How does a small protein grip a surface that combines the edge of a β-sheet, greasy helical side chains and scattered charges? Exposed backbone needs hydrogen-bond partners, nonpolar groups need cover, and charges are costly to take out of water. That was the problem posed by this site on the 50S ribosomal protein L7ae from a Bacillota bacterium.

The target sequence: MNKLITILGFAQKAGKIASGETATEQVINRKKACLVLVALDASAGTSAKFMELCLKNNIPVFNAGLKLELGNAIGRSPRSCIAFLDNGFARAAIEALKATTEV

The starting binder, an 85-residue miniprotein: DSNGWELEVRYNKKGFVIVAQPGGIKLSKEIAEEMLKELEELLKALEKGEVKISEKDKKRLMRIVRIYLRVIEKLKKEIEEEEAQ

The predicted pose of the binder on its target:
Amino acid sequence: MNKLITILGFAQKAGKIASGETATEQVINRKKACLVLVALDASAGTSAKFMELCLKNNIPVFNAGLKLELGNAIGRSPRSCIAFLDNGFARAAIEALKATTEV
Amino acid sequence: DSNGWELEVRYNKKGFVIVAQPGGIKLSKEIAEEMLKELEELLKALEKGEVKISEKDKKRLMRIVRIYLRVIEKLKKEIEEEEAQ
């Protein structure tokens, strides 16, 4: 989780993040999204919408983090969904999330 | 597997993540069926207490798994309807 938060901060500073439902949907439909994060506490409707969009559009979708954590990582209010717009940042985030293990 | 969608759950003391990513090919009826089977097995294991996870995280994970089940079943039916045309 801490590594993901760092990657989000860097990607936001580089202008490679879209966040919030409207912006995230737009970048998915425009084929600009490389990875989508959906908050663990997002509403059922928001979760289903972005899971469906990503599966249909062949985009990785990860359920990770709380809305507050995701928003704070990019210097914004709570965010239910975030898209990475760059493959380099997306691969780094995927590696960080897949490295999560049981203790 | 590497030829289809990968769906896995990873967890530790601080929470969990669900990873759903393409393996190089788009969602097909067969891949959707396999994902549904894996998710149904996970849901049963969670209900039986076979997964070592906090009660709070279990409730949240079960909720998200049920959402995935609904979404993937819908997409599978859409694929089947397209193939029947």
């Amino acid at each position: 989780m801490n590594k993901l938060i760092t990657i989000l901060g860097f990607a936001q500073k580089a202008g490679k993040i879209a966040s919030g439902e409207t912006a995230t949907e737009q970048v998915i439909n425009r084929k600009k999204a490389c990875l989508v994060l959906v908050a663990l506490d997002a509403s059922a409707g928001t979760s289903a919408k972005f899971m469906e969009l990503c599966l249909k559009n062949n985009i990785p979708v990860f359920n990770a983090g709380l809305k507050l954590e995701l928003g704070n990582a990019i210097g914004r209010s709570p965010r239910s969904c975030i898209a990475f717009l760059d493959n380099g940042f997306a691969r780094a985030a995927i590696e960080a999330l897949k490295a999560t293990t049981e203790v | 597997d590497s030829n289809g969608w990968e769906l896995e759950v990873r967890y530790n003391k601080k929470g969990f993540v669900i990873v759903a990513q393409p393996g190089g090919i788009k969602l097909s009826k067969e891949i959707a069926e396999e994902m549904l089977k894996e998710l149904e097995e996970l849901l049963k294991a969670l209900e039986k207490g076979e997964v070592k996870i906090s009660e709070k995280d279990k409730k949240r994970l079960m909720r998200i798994v049920r959402i995935y089940l609904r979404v993937i079943e819908k997409l599978k039916k859409e694929i089947e309807e397209e193939e029947a045309q």

All structures and binding outcomes here were computed, and none was measured. Each round altered the running best, initially the starting binder, and its substitutions were carried forward only if binding was predicted to improve.

## Round 1: Position 67

The substitution p.Ile67Val shortened a residue in the binder's second helix that lay against the target's Ala44, Ser47, Ala48 and Met51. Predicted binding was about the same. Valine reached the same residues, so the extra carbon seemed dispensable.

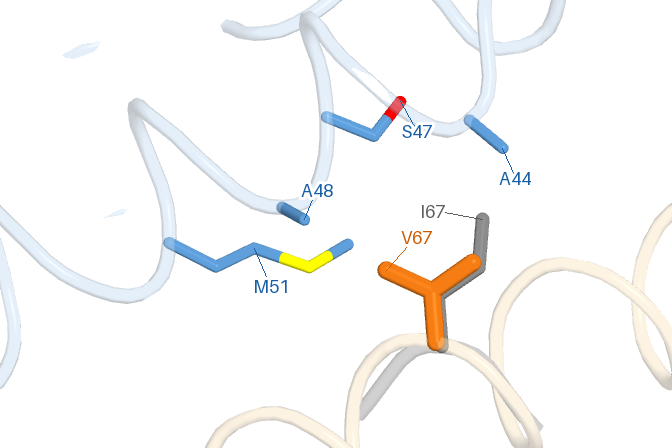
The p.Ile67Val substitution beside target Ala44, Ser47, Ala48 and Met51, with the old side chain gray, the new one orange and target residues blue. Throughout, dashed lines are the polar contacts of just the one model drawn; the description keeps to bonds found in a majority of the models.

## Round 2: Positions 10, 26 and 64

Next came p.Arg10Leu, p.Lys26Phe and p.Ile64Thr. Arg10, on the first strand, had touched target Thr100 and hydrogen-bonded to the backbone of target Lys98. Loop residue Lys26 had grazed target Asn58, and helical Ile64 had met target Leu40.

The variant was predicted to bind about as well as before. On the target, Leu10 kept contact with Lys98 without the hydrogen bond, Phe26 settled against Asn58, and Thr64 met Asn63. Gains and losses may have cancelled.

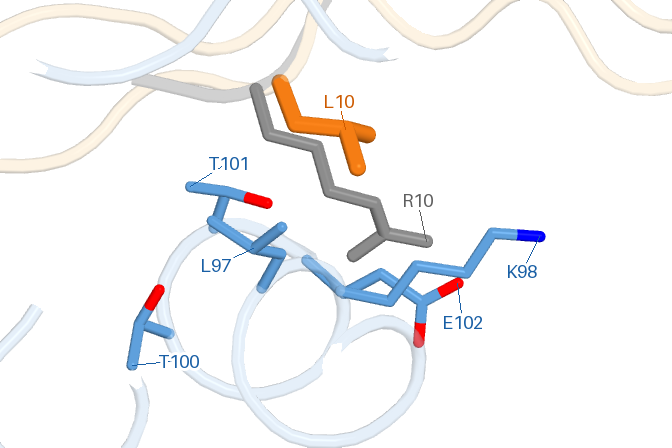
The p.Arg10Leu substitution near target Lys98 and Thr100.

## Round 3: Position 21

On the second strand, p.Gln21Glu replaced an amide resting against target Pro60. This design was predicted to bind better and became the running best.

Glu21 kept that contact and formed salt bridges with target Arg91 and Lys98, although binder Glu6 lost its own bridge to Lys98. Binder Trp5 also reached target Cys54. With side-chain size nearly unchanged, a negative charge near basic residues was the likely benefit.

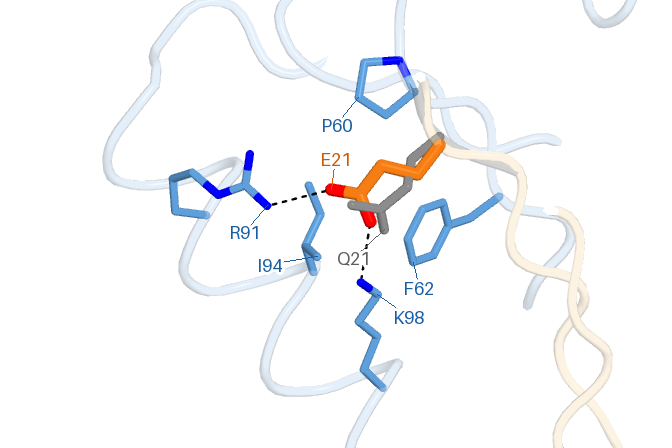
The p.Gln21Glu substitution with target Pro60, Arg91 and Lys98.

## Round 4: Positions 5, 10 and 22

This round combined p.Trp5Tyr, p.Arg10Tyr and p.Pro22Gly. Loop residues Trp5 and Pro22 had covered the target's Cys54, Leu55 and Asn58, and its Asn58, Ile59 and Pro60, respectively. Arg10 by now also formed a salt bridge with target Glu102.

Binding was predicted to be far worse. Tyr5 held only target Leu55, Tyr10 could not keep the salt bridge, and Gly22 made no stable contact. Reduced cover and a floppier loop may both have contributed.

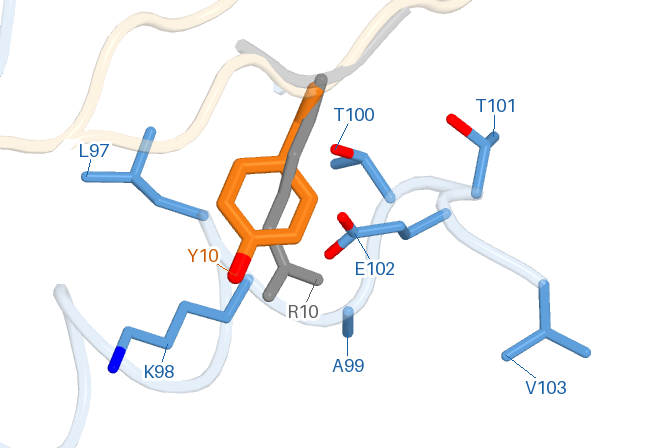
The p.Arg10Tyr substitution near target Lys98 and Glu102.

## Round 5: Positions 10, 67 and 75

Here p.Arg10Pro accompanied p.Ile67Phe and p.Leu75Phe. Arg10 had engaged the target's tail, Ile67 the patch around target Ala48, and helical Leu75 the target's Glu52, Leu55 and Lys56.

The variant was predicted to bind far worse, and no reliable bound arrangement emerged. Proline may have disrupted the strand, or the rings may have crowded the helices, but no contacts were available to settle it.

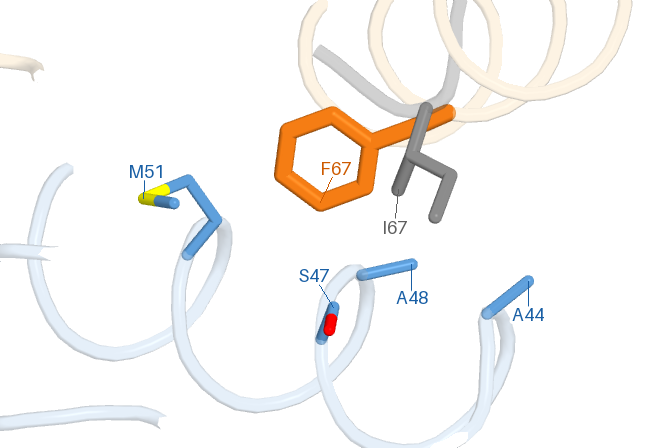
The p.Ile67Phe substitution with target Ala44, Ser47, Ala48 and Met51.

## Round 6: Positions 8, 16 and 72

The substitutions were p.Glu8Trp, p.Phe16Tyr and p.Ile72Leu. On the strands, Glu8 had sat near the like charge of target Glu102, and Phe16 against target Leu40. Helical Ile72 had just brushed target Leu55.

Predicted binding was worse. Trp8, Tyr16 and Leu72 met target Lys98, Leu40 and Leu55, respectively, while Arg10 and Trp5 lost some packing. Trp8 may have displaced Arg10 from target Lys98, but no single cause was isolated.

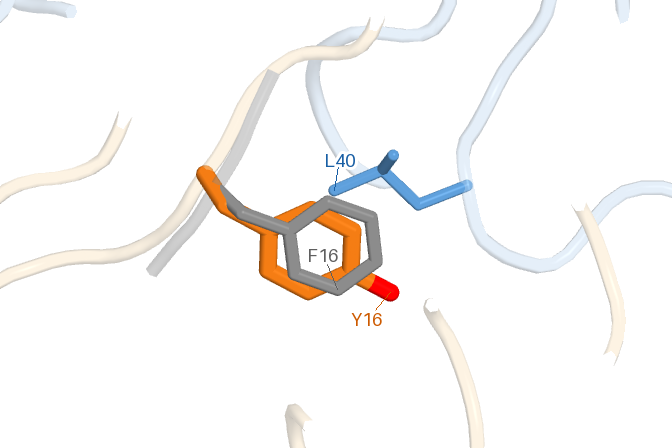
The p.Phe16Tyr substitution beside target Leu40.

## Round 7: Positions 8, 10 and 16

With p.Glu8Asn, p.Arg10Phe and p.Phe16Lys, the changes fell on two residues near target Glu102 and the ring beside target Leu40. This combination was predicted to bind far worse.

Asn8 had no lasting contact, Phe10 met target Phe62, Lys98 and Thr101, and Lys16 scarcely reached target Leu40. Exchanging nonpolar cover for a charge at position 16 was one plausible cost.

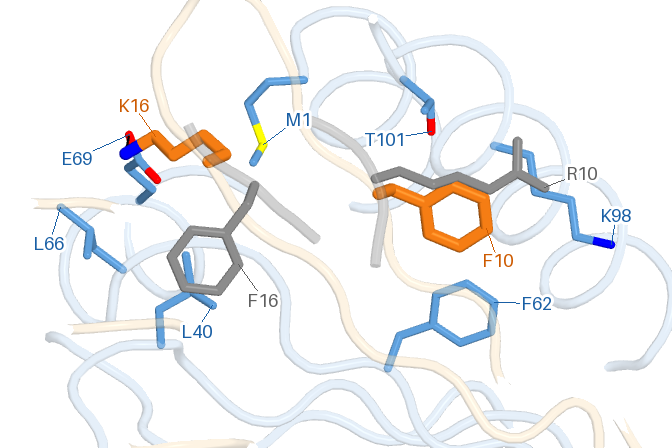
The p.Arg10Phe and p.Phe16Lys substitutions with target Leu40, Phe62, Lys98 and Thr101.

## Round 8: Position 20

Ala20 had paired its backbone with target Val61, joining the two sheets. With p.Ala20Asp alone, the binder was predicted to bind far worse.

The pose shifted. Asp20 formed a salt bridge with target Lys98, the strand pairing here disappeared, and Trp5 left its patch. A carboxylate was probably too costly to bury against valine.

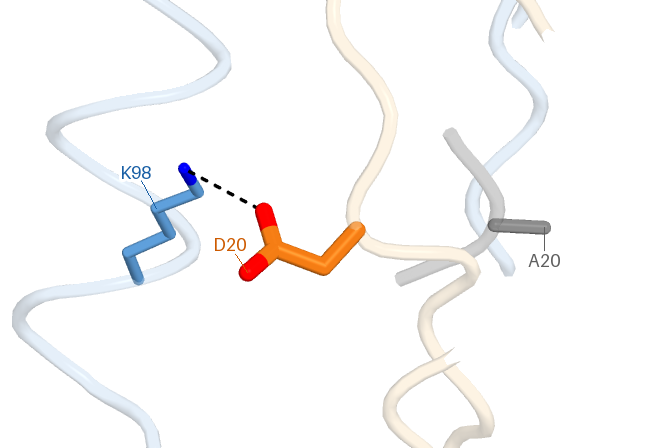
The p.Ala20Asp substitution and target Lys98, with the old binder laid onto the new pose.

## Round 9: Position 10

The substitution p.Arg10Lys kept the positive charge of a residue bonded to the target's Glu102 and Lys98 backbone. Predicted binding hardly changed. Lys10 only skimmed the target's tail, and Glu21 lost its bridge to target Arg91, suggesting that neither that bridge nor arginine's bonds were essential.

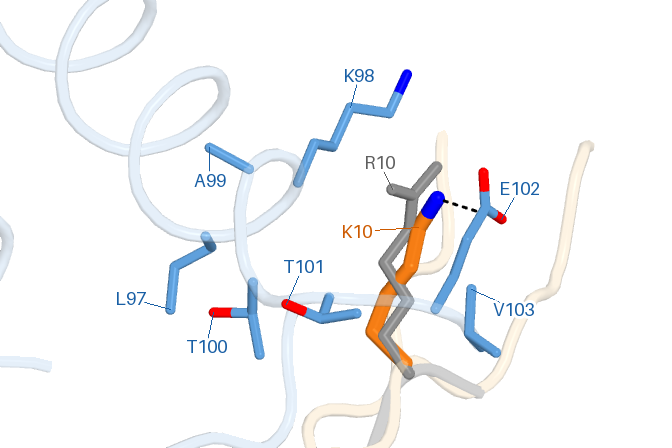
The p.Arg10Lys substitution beside target Leu97 through Val103.

## Round 10: Positions 16, 22 and 35

This variant carried p.Phe16Ile, p.Pro22Met and p.Met35Tyr. Phe16 had covered target Leu40, Pro22 had fitted the target's Asn58 to Pro60 loop, and Met35, in the first helix, had grazed target Leu55.

It was predicted to bind far worse. Ile16 hardly reached its partner, and neither Met22 nor Tyr35 held a contact. Nonpolar character apparently could not replace shape, though the blame could not be divided.

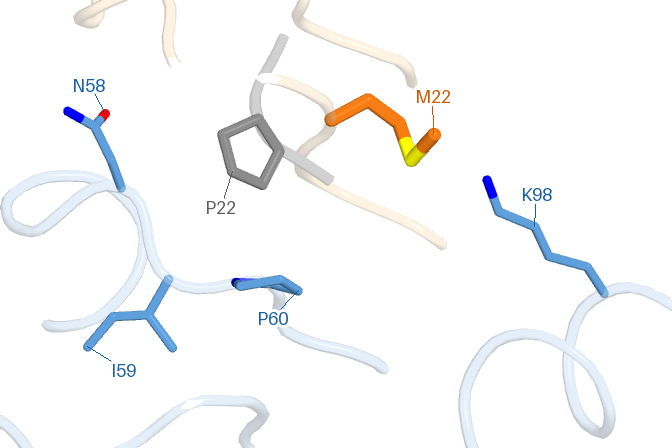
The p.Pro22Met substitution near target Asn58, Ile59 and Pro60.

## Round 11: Positions 8, 26 and 27

Then came p.Glu8Asn, p.Lys26Ile and p.Leu27Val. Glu8 had been near target Glu102. Both loop residues had lightly touched target Asn58, and Leu27 also target Leu55.

The prediction was for far worse binding. Asn8 and Ile26 made no stable contact, Val27 remained marginal, and binder Leu75 lost target Glu52. These modest changes did not explain so large a drop.

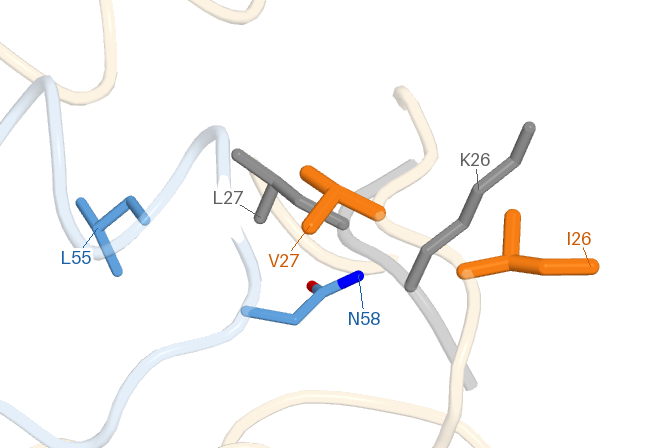
The p.Leu27Val and p.Lys26Ile substitutions near target Leu55 and Asn58.

## Round 12: Position 63

In the second helix, p.Arg63Lys replaced a side chain hydrogen-bonded to the backbone of target Ala42. The binder was predicted to bind much as before. Lys63 found no lasting partner, so that bond probably contributed little.

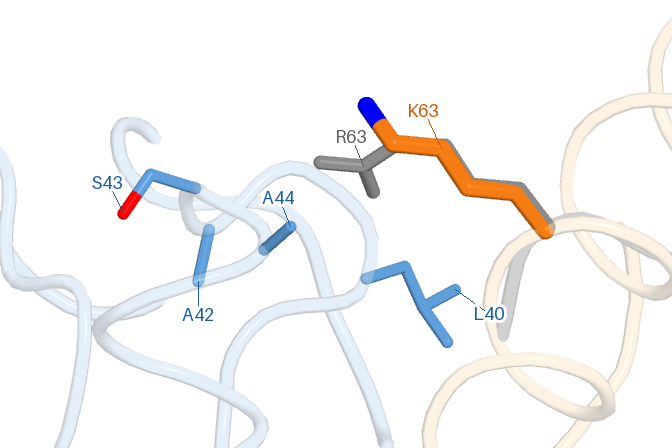
The p.Arg63Lys substitution near target Ala42 and Ala44.

## Round 13: Positions 20, 63 and 68

This round joined p.Ala20Met, p.Arg63Tyr and p.Tyr68Leu. Ala20 and Arg63 had bonded to the backbones of target Val61 and Ala42. Helical Tyr68 had touched target Met51 and hydrogen-bonded to target Asn63.

Predicted binding stayed level. Met20 preserved the strand pairing, Tyr63 met target Ala44, and Leu68 kept only target Met51. Position 20 could evidently take a larger residue in this setting, which suggested that aspartate's problem had been its charge.

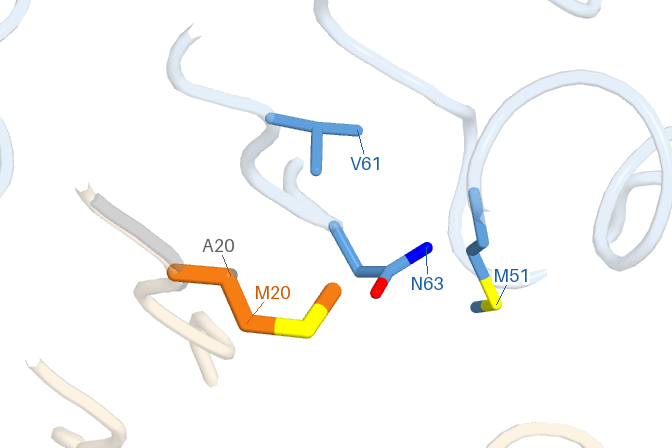
The p.Ala20Met substitution with target Met51, Val61 and Asn63.

## Round 14: Position 17

The substitution p.Val17Trp enlarged a second-strand residue nestled against target Ala64 and Leu97. Binding was predicted to be worse. Trp17 kept both partners, reached target Thr100 and hydrogen-bonded to the backbone of target Leu97. The added contacts did not explain the decline, though the bulky ring may have strained the fit.

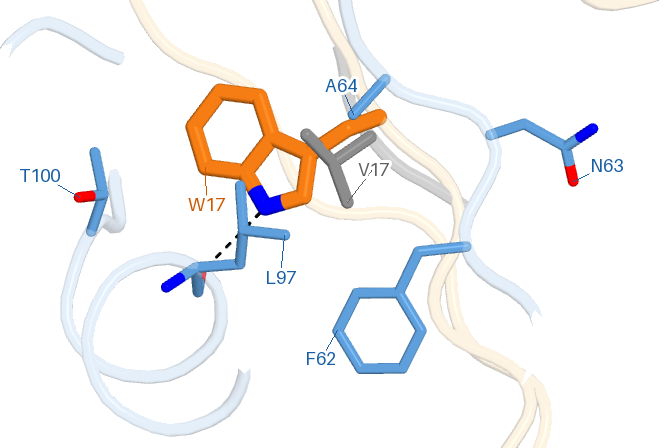
The p.Val17Trp substitution with target Ala64, Leu97 and Thr100.

## Round 15: Positions 12, 63 and 68

The substitutions were p.Asn12Glu, p.Arg63Phe and p.Tyr68Trp. First-strand Asn12 had brushed target Thr100, Arg63 had bonded to target Ala42, and Tyr68 had engaged target Met51 and Asn63.

The design was predicted to bind better, and all three entered the running best. Glu12 rested on target Thr100 and Phe63 on target Ala44. Trp68 kept the hydrogen bond to target Asn63 while spanning target Met51, Leu55 and Val61. Trp5 gained a hydrogen bond to target Asn58, and Glu21 lost its bridge to target Arg91. Fuller nonpolar packing was a plausible reason, but no substitution was tested alone.

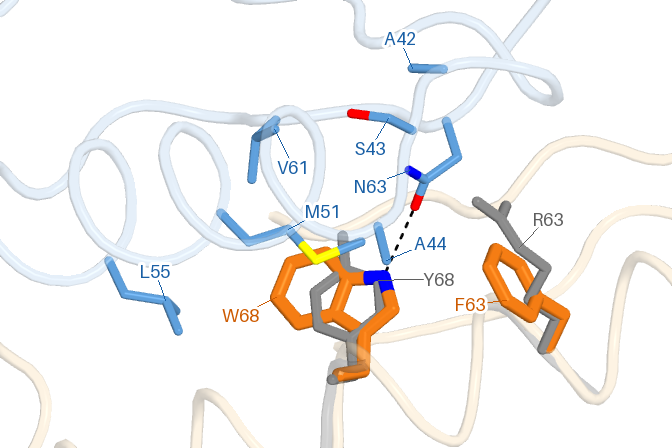
The p.Tyr68Trp and p.Arg63Phe substitutions with target Ala44, Met51, Leu55, Val61 and Asn63.

## Round 16: Position 21

Glu21 now lay against target Phe62 and paired with target Lys98. After p.Glu21Trp, the binder was predicted to bind far worse. Trp21 met target Pro60, the salt bridge vanished, and Trp5's hold loosened. Since even glutamine had done less well than glutamate, the lost charge probably mattered, perhaps compounded by bulk.

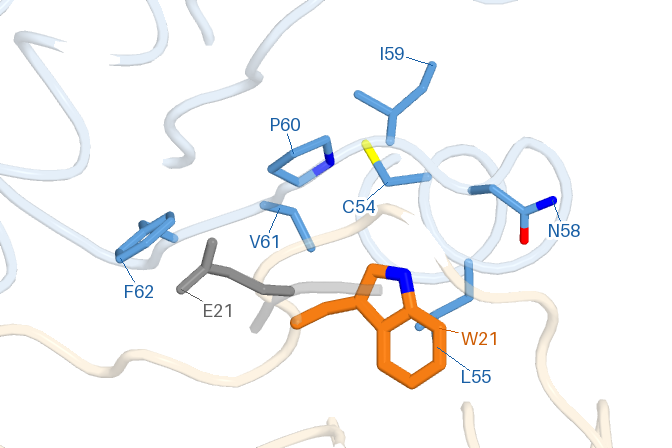
The p.Glu21Trp substitution near target Pro60 and Phe62.

## Round 17: Position 5

On its own, p.Trp5Tyr replaced the ring covering target Cys54, Leu55 and Asn58. The variant was predicted to bind worse. Tyr5 hydrogen-bonded to the backbones of target Cys54 and Ile59 but packed only against target Leu55. The new bonds apparently could not make up for the broader indole and its bond to target Asn58.

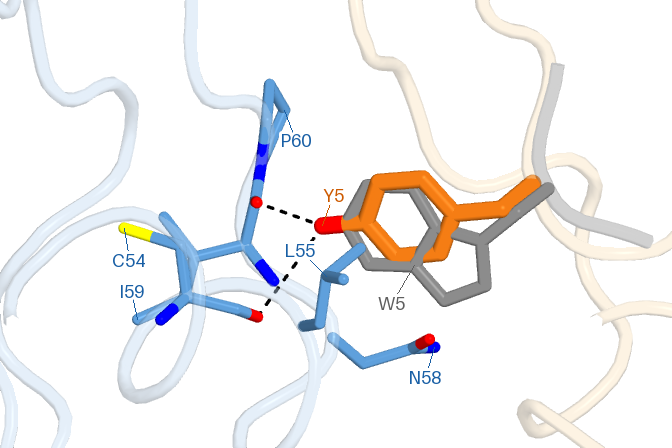
The p.Trp5Tyr substitution with target Cys54, Leu55, Asn58 and Ile59.

## Round 18: Position 18

The substitution p.Ile18Glu changed a second-strand residue that lay against target Asn63 and paired with its backbone. Far worse binding was predicted. Glu18 lost the pairing and only grazed target Phe62 and Asn63, while Trp5 lost target Cys54 and Asn58. As at position 20, a carboxylate probably destabilized the junction between the sheets.

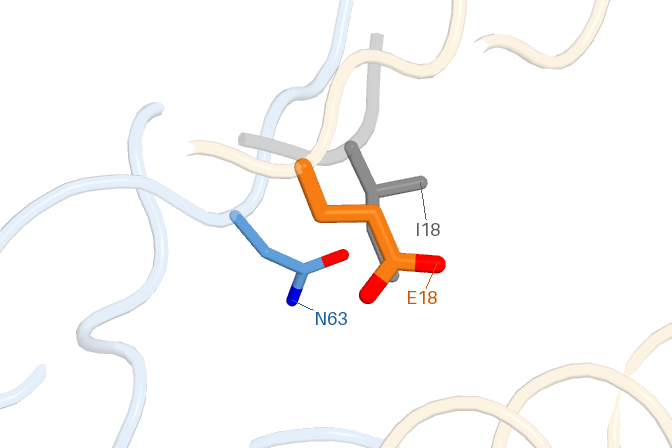
The p.Ile18Glu substitution beside target Asn63.

## The resulting design

The overall best came from round 15 and carried p.Asn12Glu, p.Gln21Glu, p.Arg63Phe and p.Tyr68Trp. It was predicted to bind better than the starting binder, with a confidently modelled interface.

Its sequence: DSNGWELEVRYEKKGFVIVAEPGGIKLSKEIAEEMLKELEELLKALEKGEVKISEKDKKRLMFIVRIWLRVIEKLKKEIEEEEAQ

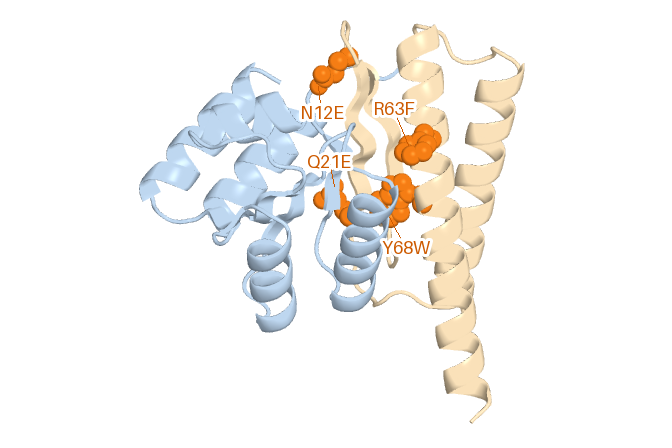
The whole final complex, with the target pale blue, the binder pale orange and side chains that differ from the start as orange spheres.

The predictions favored a binder strand paired with target Val61 and Asn63, with nonpolar residues at positions 18 and 20, compact valine at 17, and glutamate at 21 facing target Lys98. They favored tryptophan at binder position 5, over target Cys54, Leu55 and Asn58. Less certainly, because these changed only in combinations, they favored Phe16 beside target Leu40 and Pro22 against the target's loop.

Along the target's helix, the favored design offered nonpolar side chains: Phe63, Ile67 (where valine also served), Trp68, Val71 and Leu75. Its Lys74 and Glu78 formed salt bridges with target Glu52 and Lys56, though these were never varied. Arginine's specific bonds at binder positions 10 and 63 appeared optional. What the predictions argued against was acid at 18 or 20, tryptophan at 17 or 21, and a smaller ring at 5, even when the substitution brought new contacts.